# A helical minibinder for ribose 5-phosphate isomerase B

The target is bacterial ribose 5-phosphate isomerase B: MIYLGSDHAGYALKERVKSLLTNKGIAFEDLGTDSEVATDYPDYAFAVAEKVSQHELSGESDNLGILVCGSGVGMDIAANKVKGVRAALALTKYMGAQSREHDNANVLVLAGRVIDETTAIEITEAFLGASFTGEERHRRRLQKIADYENKYLNPSA

The starting binder has 87 residues: SKKELKKKMKKLARRIRRLKRQIKRMKKDFVKNIKSIFRKSKSKGKPLDKKQVARIIKAYLFNQKQLKRKLRKAIKKFKKVAKKYKR

Modelled complex:
């Protein structure tokens, strides 16, 4: 399952992504926003990230998130505050695929004001079509990030 | 107040229209995609990938069901607010 979210700037592109997912045979849950009326992007970043986090922490790694906003920067920052989430702002097809292959990203962030629809669809296809390669160097680097995250969130543990 | 109720009704009406558009758009895109898959299979002389088509149909039905559920909820809420407004 894919969890979708956007702010107002990303709304139109999110609707296009829903058609793409359907056409690829992928079920999704759209967590908002549901119009182009101005909203606060962290609400939707957290809604998606919490769903992904719940699955990730329970060992269910086949549930991903897609966030869409204007620049992508704020959404990316907010999503990465949630434990177990690895959000990747991708501006190119290469970044979309590599975020999965090397960084095991579980949330894709799309910049609806920066990239056109065709590019955004290509990035999404690359992200969804790739999988973590599992090479030792990538696992080691991700473990260092996870260790730091656990230390920061549980300083007395 | 009747002013606040009217504002809520307008917001819900817009949501209802958006949900109807989303349902229609998803059906249009689904039909277009299925036709494209059939055309590519014929033009390339390759047999139709029946498992792929089944997955796409299943996802479409699931995603449409979710949208229709949201639409029913929005209509129900609109009717409730409209009843209060007429009191």
């Amino acid at each position: 399952m894919i969890y979708l979210g956007s702010d107002h700037a990303g709304y139109a592109l999110k609707e296009r992504v829903k058609s793409l997912l359907t056409n690829k045979g992928i079920a999704f849950e759209d967590l908002g926003t549901d119009s182009e009326v101005a909203t606060d992007y962290p609400d939707y970043a957290f809604a998606v990230a919490e769903k992904v986090s719940q699955h990730e922490l329970s060992g269910e790694s086949d549930n991903l998130g897609i966030l869409v906003c204007g620049s992508g920067v704020g959404m990316d920052i907010a999503a990465n505050k949630v434990k177990g989430v690895r959000a990747a702002l991708a501006l190119t097809k290469y970044m979309g695929a590599q975020s999965r292959e090397h960084d095991n990203a579980n949330v894709l962030v799309l910049a609806g004001r920066v990239i056109d629809e065709t590019t955004a669809i290509e990035i999404t296809e690359a992200f969804l079509g790739a999988s973590f390669t599992g090479e030792e160097r990538h696992r080691r680097r991700l473990q260092k990030i996870a260790d730091y995250e656990n230390k920061y969130l549980n300083p007395s543990a | 107040s009747k002013k606040e109720l009217k504002k809520k009704m307008k917001k819900l009406a817009r949501r209802i229209r958006r949900l109807k558009r989303q349902i229609k758009r998803m059906k249009k895109d689904f039909v277009k995609n299925i036709k494209s898959i059939f055309r590519k299979s014929k033009s390339k002389g390759k047999p139709l990938d029946k498992k792929q088509v089944a997955r796409i149909i299943k996802a479409y039905l699931f995603n449409q069901k979710q949208l229709k559920r949201k639409l029913r909820k929005a209509i129900k809420k609109f009717k409730k607010v409209a009843k209060k407004y007429k009191r």

The site comprises a target helix bearing Tyr11, Glu15, Lys18, Ser19, Thr22 and Asn23, the turn and strand from Gly25 to Asp30, and an acidic loop around Asp34. The binder's first helix lies against the target's helix and loop, while its second follows the turn and strand.

All structures and binding effects described here come from computational prediction, with no laboratory measurement behind them. Each candidate carries substitutions in the parent sequence, the best binder so far, and is compared with it.

Candidate 1. The substitution p.Arg25Lys alters a first-helix residue that lies near the like charge of target Arg16. It is predicted to impair binding. The candidate has no reliable placement on the target. Lysine preserves the positive charge and presumably any repulsion, but the contacts do not explain why it fares worse than arginine.

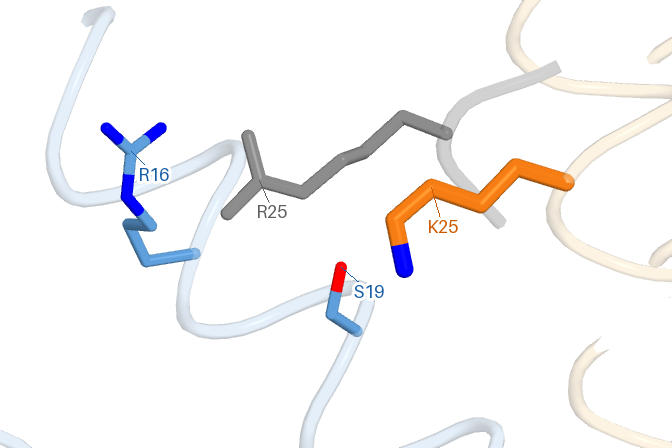
The p.Arg25Lys substitution near target Arg16 and Ser19, with the old side chain gray, the new one orange and target residues blue. The close-ups each come from a single predicted structure, whose polar contacts are dashed; the text counts only contacts that most of the models share.

Candidate 2. In the second helix, p.Asn63Thr replaces an amide that hydrogen-bonds to target Thr22 and the backbone of Ile26 and Phe28, while resting against Phe28. The change is predicted to destabilize the complex, and no dependable arrangement emerges. Asparagine can donate and accept hydrogen bonds across this span, which the shorter, branched threonine probably cannot bridge.

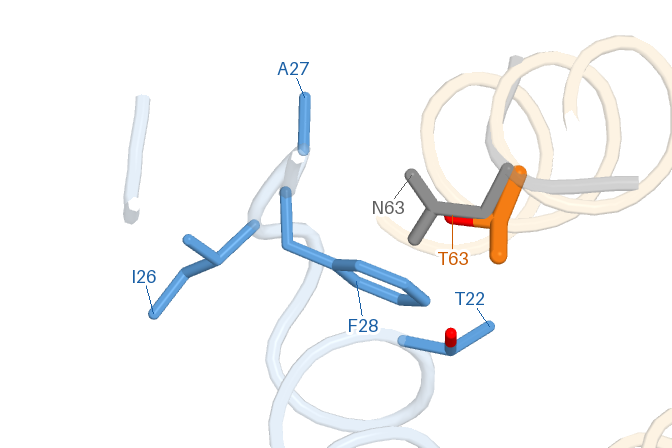
The p.Asn63Thr variant superposed on the parent's pose, with target Thr22, Ile26, Ala27 and Phe28.

Candidate 3. Binder Met26, in the first helix, leans on target Phe28, and p.Met26Tyr puts an aromatic ring in its place. This is predicted to impair binding. The binder's position becomes uncertain, perhaps because a rigid ring cannot fit the space that a flexible methionine occupies.

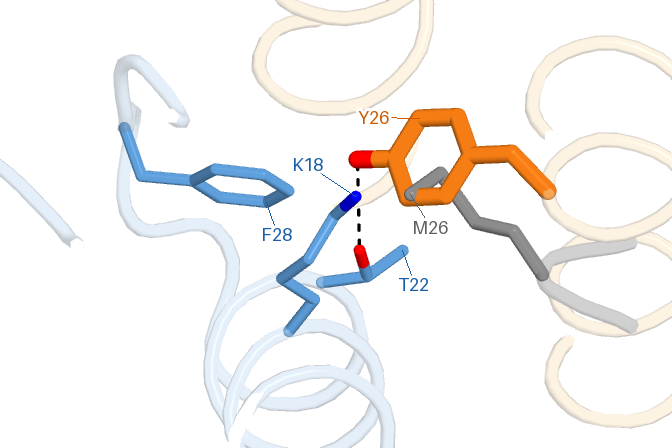
The p.Met26Tyr substitution beside target Lys18, Thr22 and Phe28.

Candidate 4. With p.Gln22Ser, the first helix gives up a glutamine that hydrogen-bonds to target Tyr11 and Lys18 and lies against Glu15. The substitution is predicted to improve binding greatly and enters the parent sequence. Ser22 hydrogen-bonds to target Glu15. Binder Arg18 leaves target Asp34 and Ser35 to pack against Tyr11 and form a salt bridge with Glu36, while binder Arg15 gains packing on Asp34. A compact hydroxyl side chain may let the helix seat more comfortably.

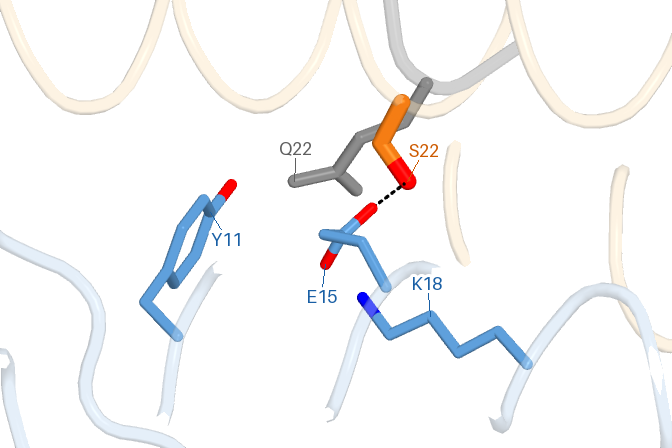
The p.Gln22Ser substitution among target Tyr11, Glu15 and Lys18.

Candidate 5. Binder Ala59, in the second helix, sits against the target's turn at Gly25 and Ile26, and p.Ala59Arg makes it long and charged. The result is predicted to destabilize the complex severely. No convincing binding mode remains, suggesting that the helix passes too close to the turn to admit arginine.

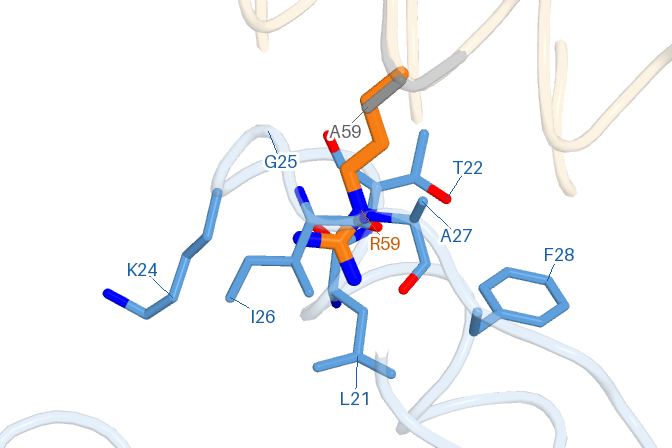
The p.Ala59Arg variant superposed on the parent's pose, with target residues including Lys24, Gly25 and Ile26.

Candidate 6. At the same contact with target Gly25 and Ile26, p.Ala59Val introduces a modestly larger nonpolar group. It is predicted to impair binding greatly. Valine touches the same residues, so the contacts alone do not explain the loss. Branching close to the backbone may crowd the turn, and valine also favors helices less than alanine does.

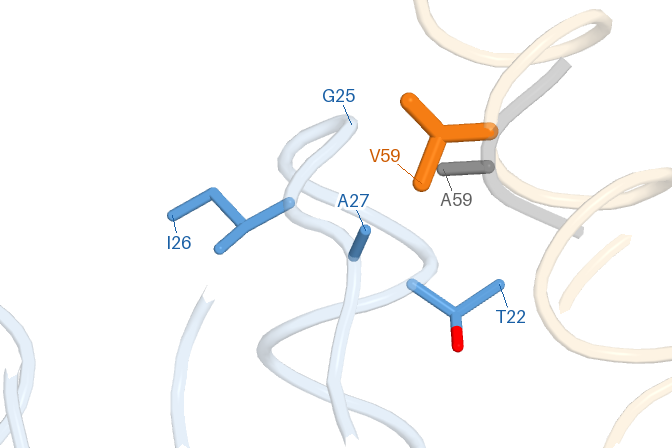
The p.Ala59Val substitution facing target Thr22, Gly25, Ile26 and Ala27.

Candidate 7. Here p.Arg15Asn removes a first-helix arginine that packs and pairs with target Asp34, and p.Ala59Leu enlarges the alanine facing target Gly25 and Ile26. The pair is predicted to destabilize the complex severely, leaving no trustworthy structure. Lost charge pairing and crowding at the turn are both plausible, and their effects cannot be separated.

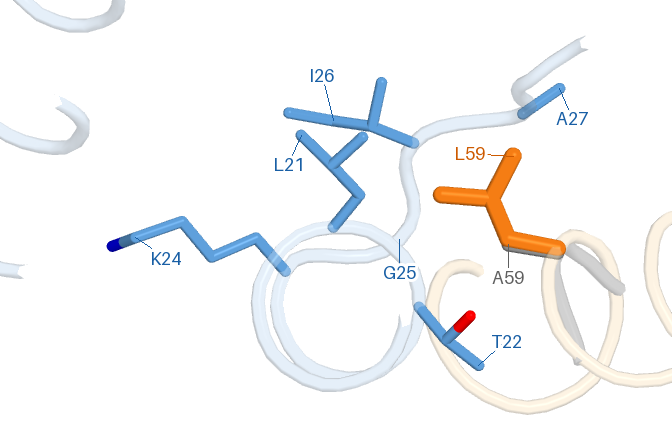
The p.Ala59Leu substitution, with the variant superposed on the parent's pose, near target Gly25, Ile26 and Ala27.

Candidate 8. Binder Leu67, in the second helix, only grazes target Lys18, and p.Leu67Trp gives it a broad indole ring. This is predicted to impair binding greatly. The binder finds no well-defined position. Light contact need not mean spare room, and tryptophan may collide with the target or neighboring binder residues.

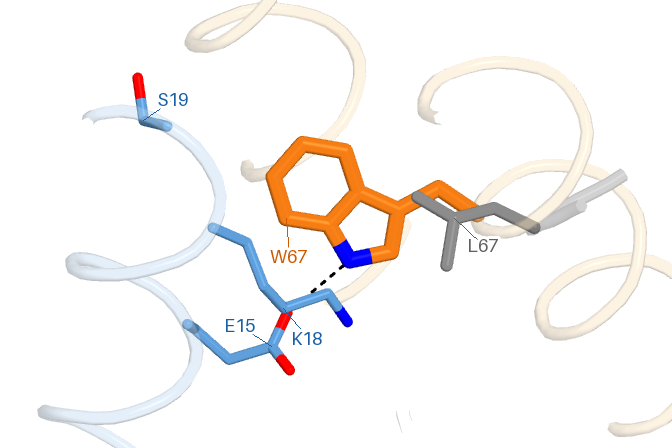
The p.Leu67Trp substitution near target Glu15, Lys18 and Ser19.

Candidate 9. The substitution p.Met26Leu changes the methionine that now rests on target Thr22 and Phe28. It is predicted to stabilize the complex and is carried forward. Leu26 packs against target Lys18 and Thr22, and binder Arg14 gains a salt bridge to target Glu36. Compact and nonpolar, leucine probably fits the lysine's hydrocarbon stem and the threonine's methyl group without tyrosine's bulk.

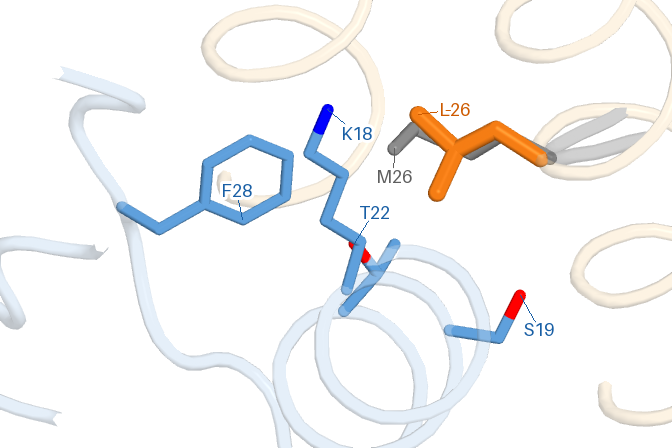
The p.Met26Leu substitution with target Lys18, Ser19, Thr22 and Phe28.

Candidate 10. Binder Asp29, in the first helix, lies against target Ser19 and hydrogen-bonds to it, and p.Asp29Ala removes its carboxylate. The change is predicted to destabilize the complex severely. The binder shifts, bringing Ala29 against target Thr22 and Ala59 against target Ala27. Binder Arg14, Arg18 and Ser22 lose their respective contacts with target Glu36, Tyr11 and Glu15, suggesting that the aspartate helps hold the helix in register.

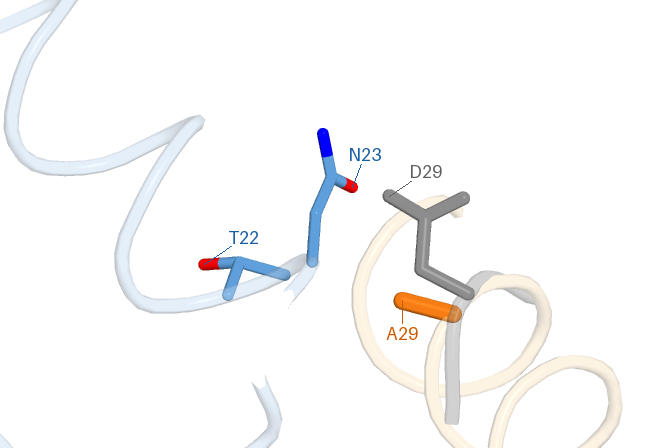
The p.Asp29Ala substitution near target Thr22 and Asn23, with the parent binder superposed on the new pose.

Candidate 11. With p.Ser22Glu, a carboxylate replaces the hydroxyl bonded to target Glu15. This is predicted to impair binding. Glu22 hydrogen-bonds to target Tyr11 and forms a salt bridge with Lys18, but also presses against Glu15 and approaches Asp30, both negatively charged. Binder Leu26 loses target Lys18, and binder Gln66 loses its bond to the target's Phe28 backbone. Repulsion and added length probably outweigh the new attractions.

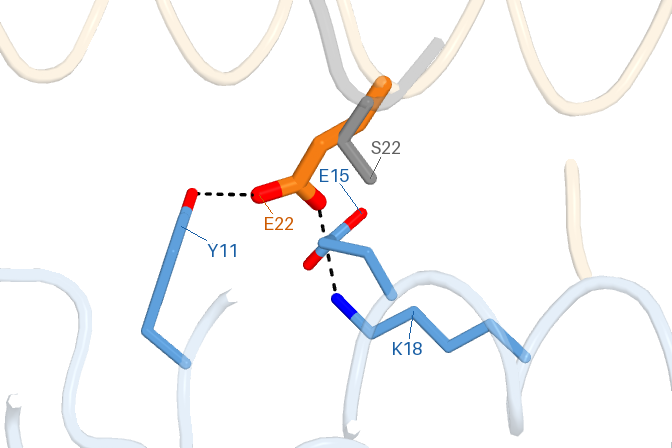
The p.Ser22Glu substitution among target Tyr11, Glu15 and Lys18.

Candidate 12. This candidate combines p.Arg15Leu, at the salt bridge to target Asp34, with p.Ala59Met, opposite target Gly25 and Ile26. Together they are predicted to destabilize the complex. Leu15 still touches target Asp34 but cannot pair with its charge, and Met59 extends its packing to target Ala27. Binder Arg14 loses its bridge to target Glu36. Either substitution could be responsible, and the broader packing does not compensate.

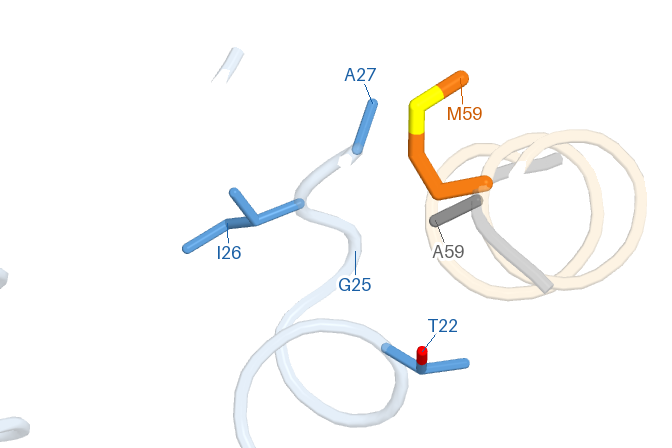
The p.Ala59Met substitution facing target Thr22, Gly25, Ile26 and Ala27.

Candidate 13. The substitution p.Lys44Ala shortens a first-helix residue with no persistent target contact. It is predicted to leave binding essentially unchanged and is not retained. Ala44 likewise stays clear of the target. Binder Arg15 loses its salt bridge to target Asp34, which hints that this pairing is dispensable.

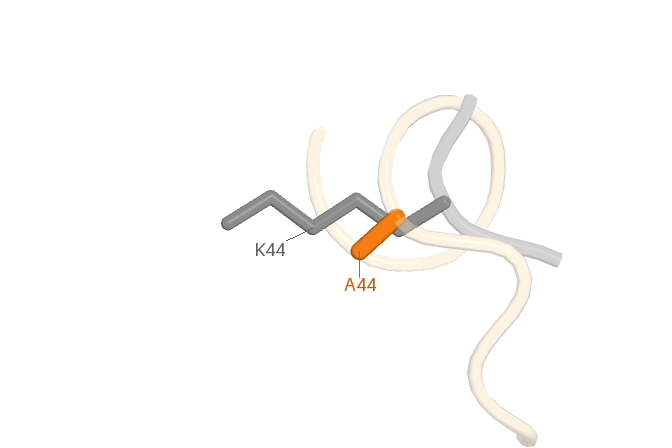
The p.Lys44Ala substitution, with no target residue near enough to be drawn.

Candidate 14. Here p.Leu26Lys charges the side chain packed against target Lys18 and Thr22, while p.Ala59Gly removes the methyl group touching target Gly25 and Ile26. The combination is predicted to impair binding greatly, and no credible complex forms. Lysine may repel target Lys18, and glycine may weaken both packing and helix, but neither effect is isolated.

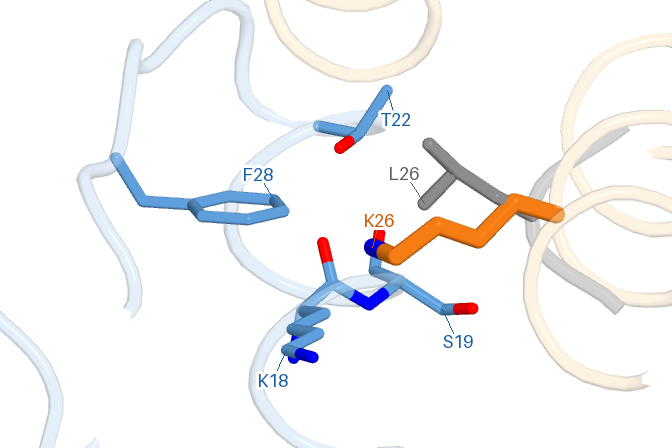
The p.Leu26Lys substitution, with the variant superposed on the parent's pose, near target Lys18, Ser19, Thr22 and Phe28.

Candidate 15. In the first helix, p.Arg14Ile replaces an arginine that packs and pairs with target Glu36, and p.Arg25Asp reverses a charge that just brushes target Glu15 and Ser19. The pair is predicted to improve binding, and both substitutions join the parent sequence. Ile14 packs on target Val37, while Asp25 only skims Ser19. Binder Leu19 meets target Asp34, and binder Lys70 forms salt bridges with target Asp30 and Asp34. Nonpolar packing may help, as may relief of repulsion near target Arg16, but the credit cannot be divided.

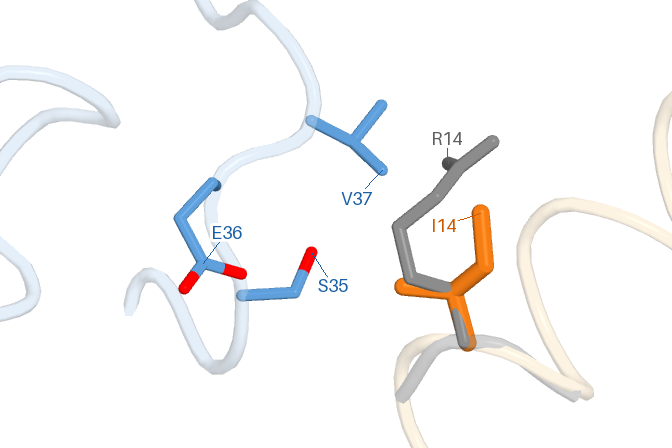
The p.Arg14Ile substitution beside target Ser35, Glu36 and Val37.

Candidate 16. In the updated parent sequence, p.Asp29Ala again removes the carboxylate bonded to target Ser19. It is predicted to destabilize the complex severely. Ala29 makes a backbone hydrogen bond to target Asn23, and binder Arg55 reaches target Gly25, but binder Lys11 and Leu19 lose their packing on target Val37 and Asp34, respectively. A loss in both backgrounds supports an anchoring role for the aspartate.

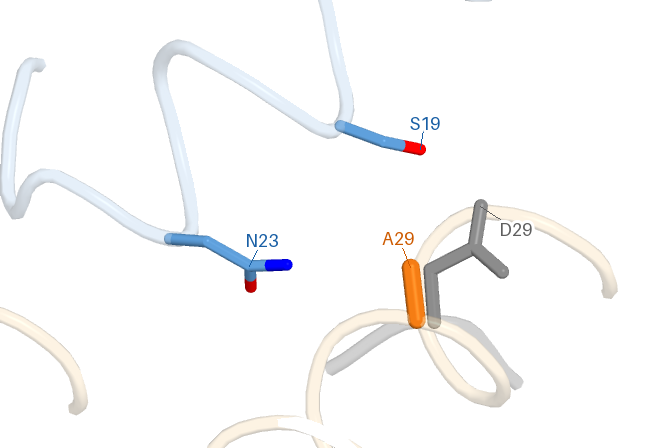
The p.Asp29Ala substitution near target Ser19 and Asn23.

Candidate 17. Binder Arg18 lies against target Tyr11, Ser35 and Glu36, forming a salt bridge with Glu36, and p.Arg18Asn makes it short and neutral. Binding is predicted to stay about the same, so the parent sequence stands. Asn18 keeps the contact with target Tyr11 and hydrogen-bonds to the Asp34 backbone. Binder Arg55 gains target Gly25, while binder Leu19 loses target Asp34. The new hydrogen bond may offset the missing salt bridge.

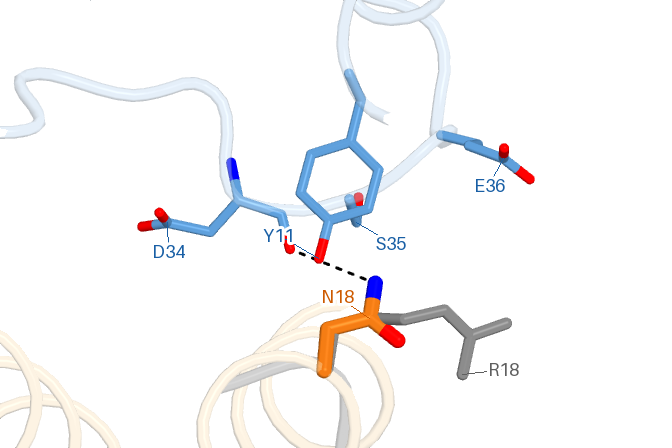
The p.Arg18Asn substitution with target Tyr11, Asp34, Ser35 and Glu36.

The best design is candidate 15, which carries p.Arg14Ile, p.Gln22Ser, p.Arg25Asp and p.Met26Leu. Its interface is modelled with confidence, and it is predicted to bind far better than the starting binder.

Its sequence is: SKKELKKKMKKLAIRIRRLKRSIKDLKKDFVKNIKSIFRKSKSKGKPLDKKQVARIIKAYLFNQKQLKRKLRKAIKKFKKVAKKYKR

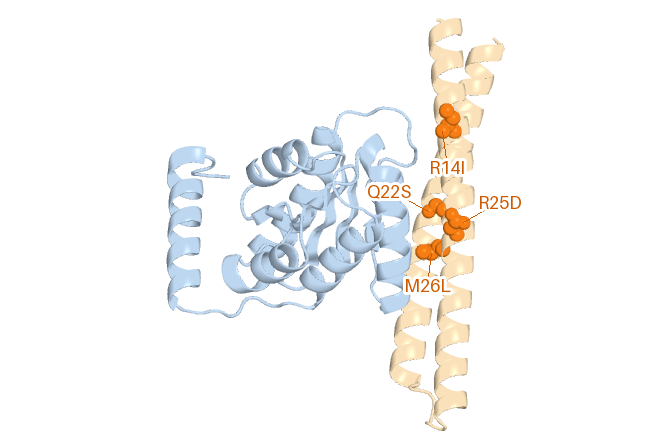
The whole final complex, with the target pale blue, the binder pale orange and side chains that differ from the start as orange spheres.

Along the target's helix, the predictions favor a small, neutral hydroxyl at binder position 22, bonding to target Glu15 and Lys18, a compact aliphatic group at 26, and aspartate at 29 for target Ser19. Along the turn and strand, they favor alanine at binder position 59 and asparagine at 63. Binder Asn33, Ile56, Tyr60, Phe62, Gln66 and Lys70 complete this surface, although none is tested by substitution.

Contacts with the target's acidic loop appear more adaptable. Binder position 18 accepts arginine or asparagine, and isoleucine at 14 is favored in combination with aspartate at 25. The predictions disfavor enlarging binder position 59, placing large aromatic rings at 26 or 67, putting glutamate at 22 or lysine at 25, and removing the hydrogen-bonding carboxylate at 29 or amide at 63.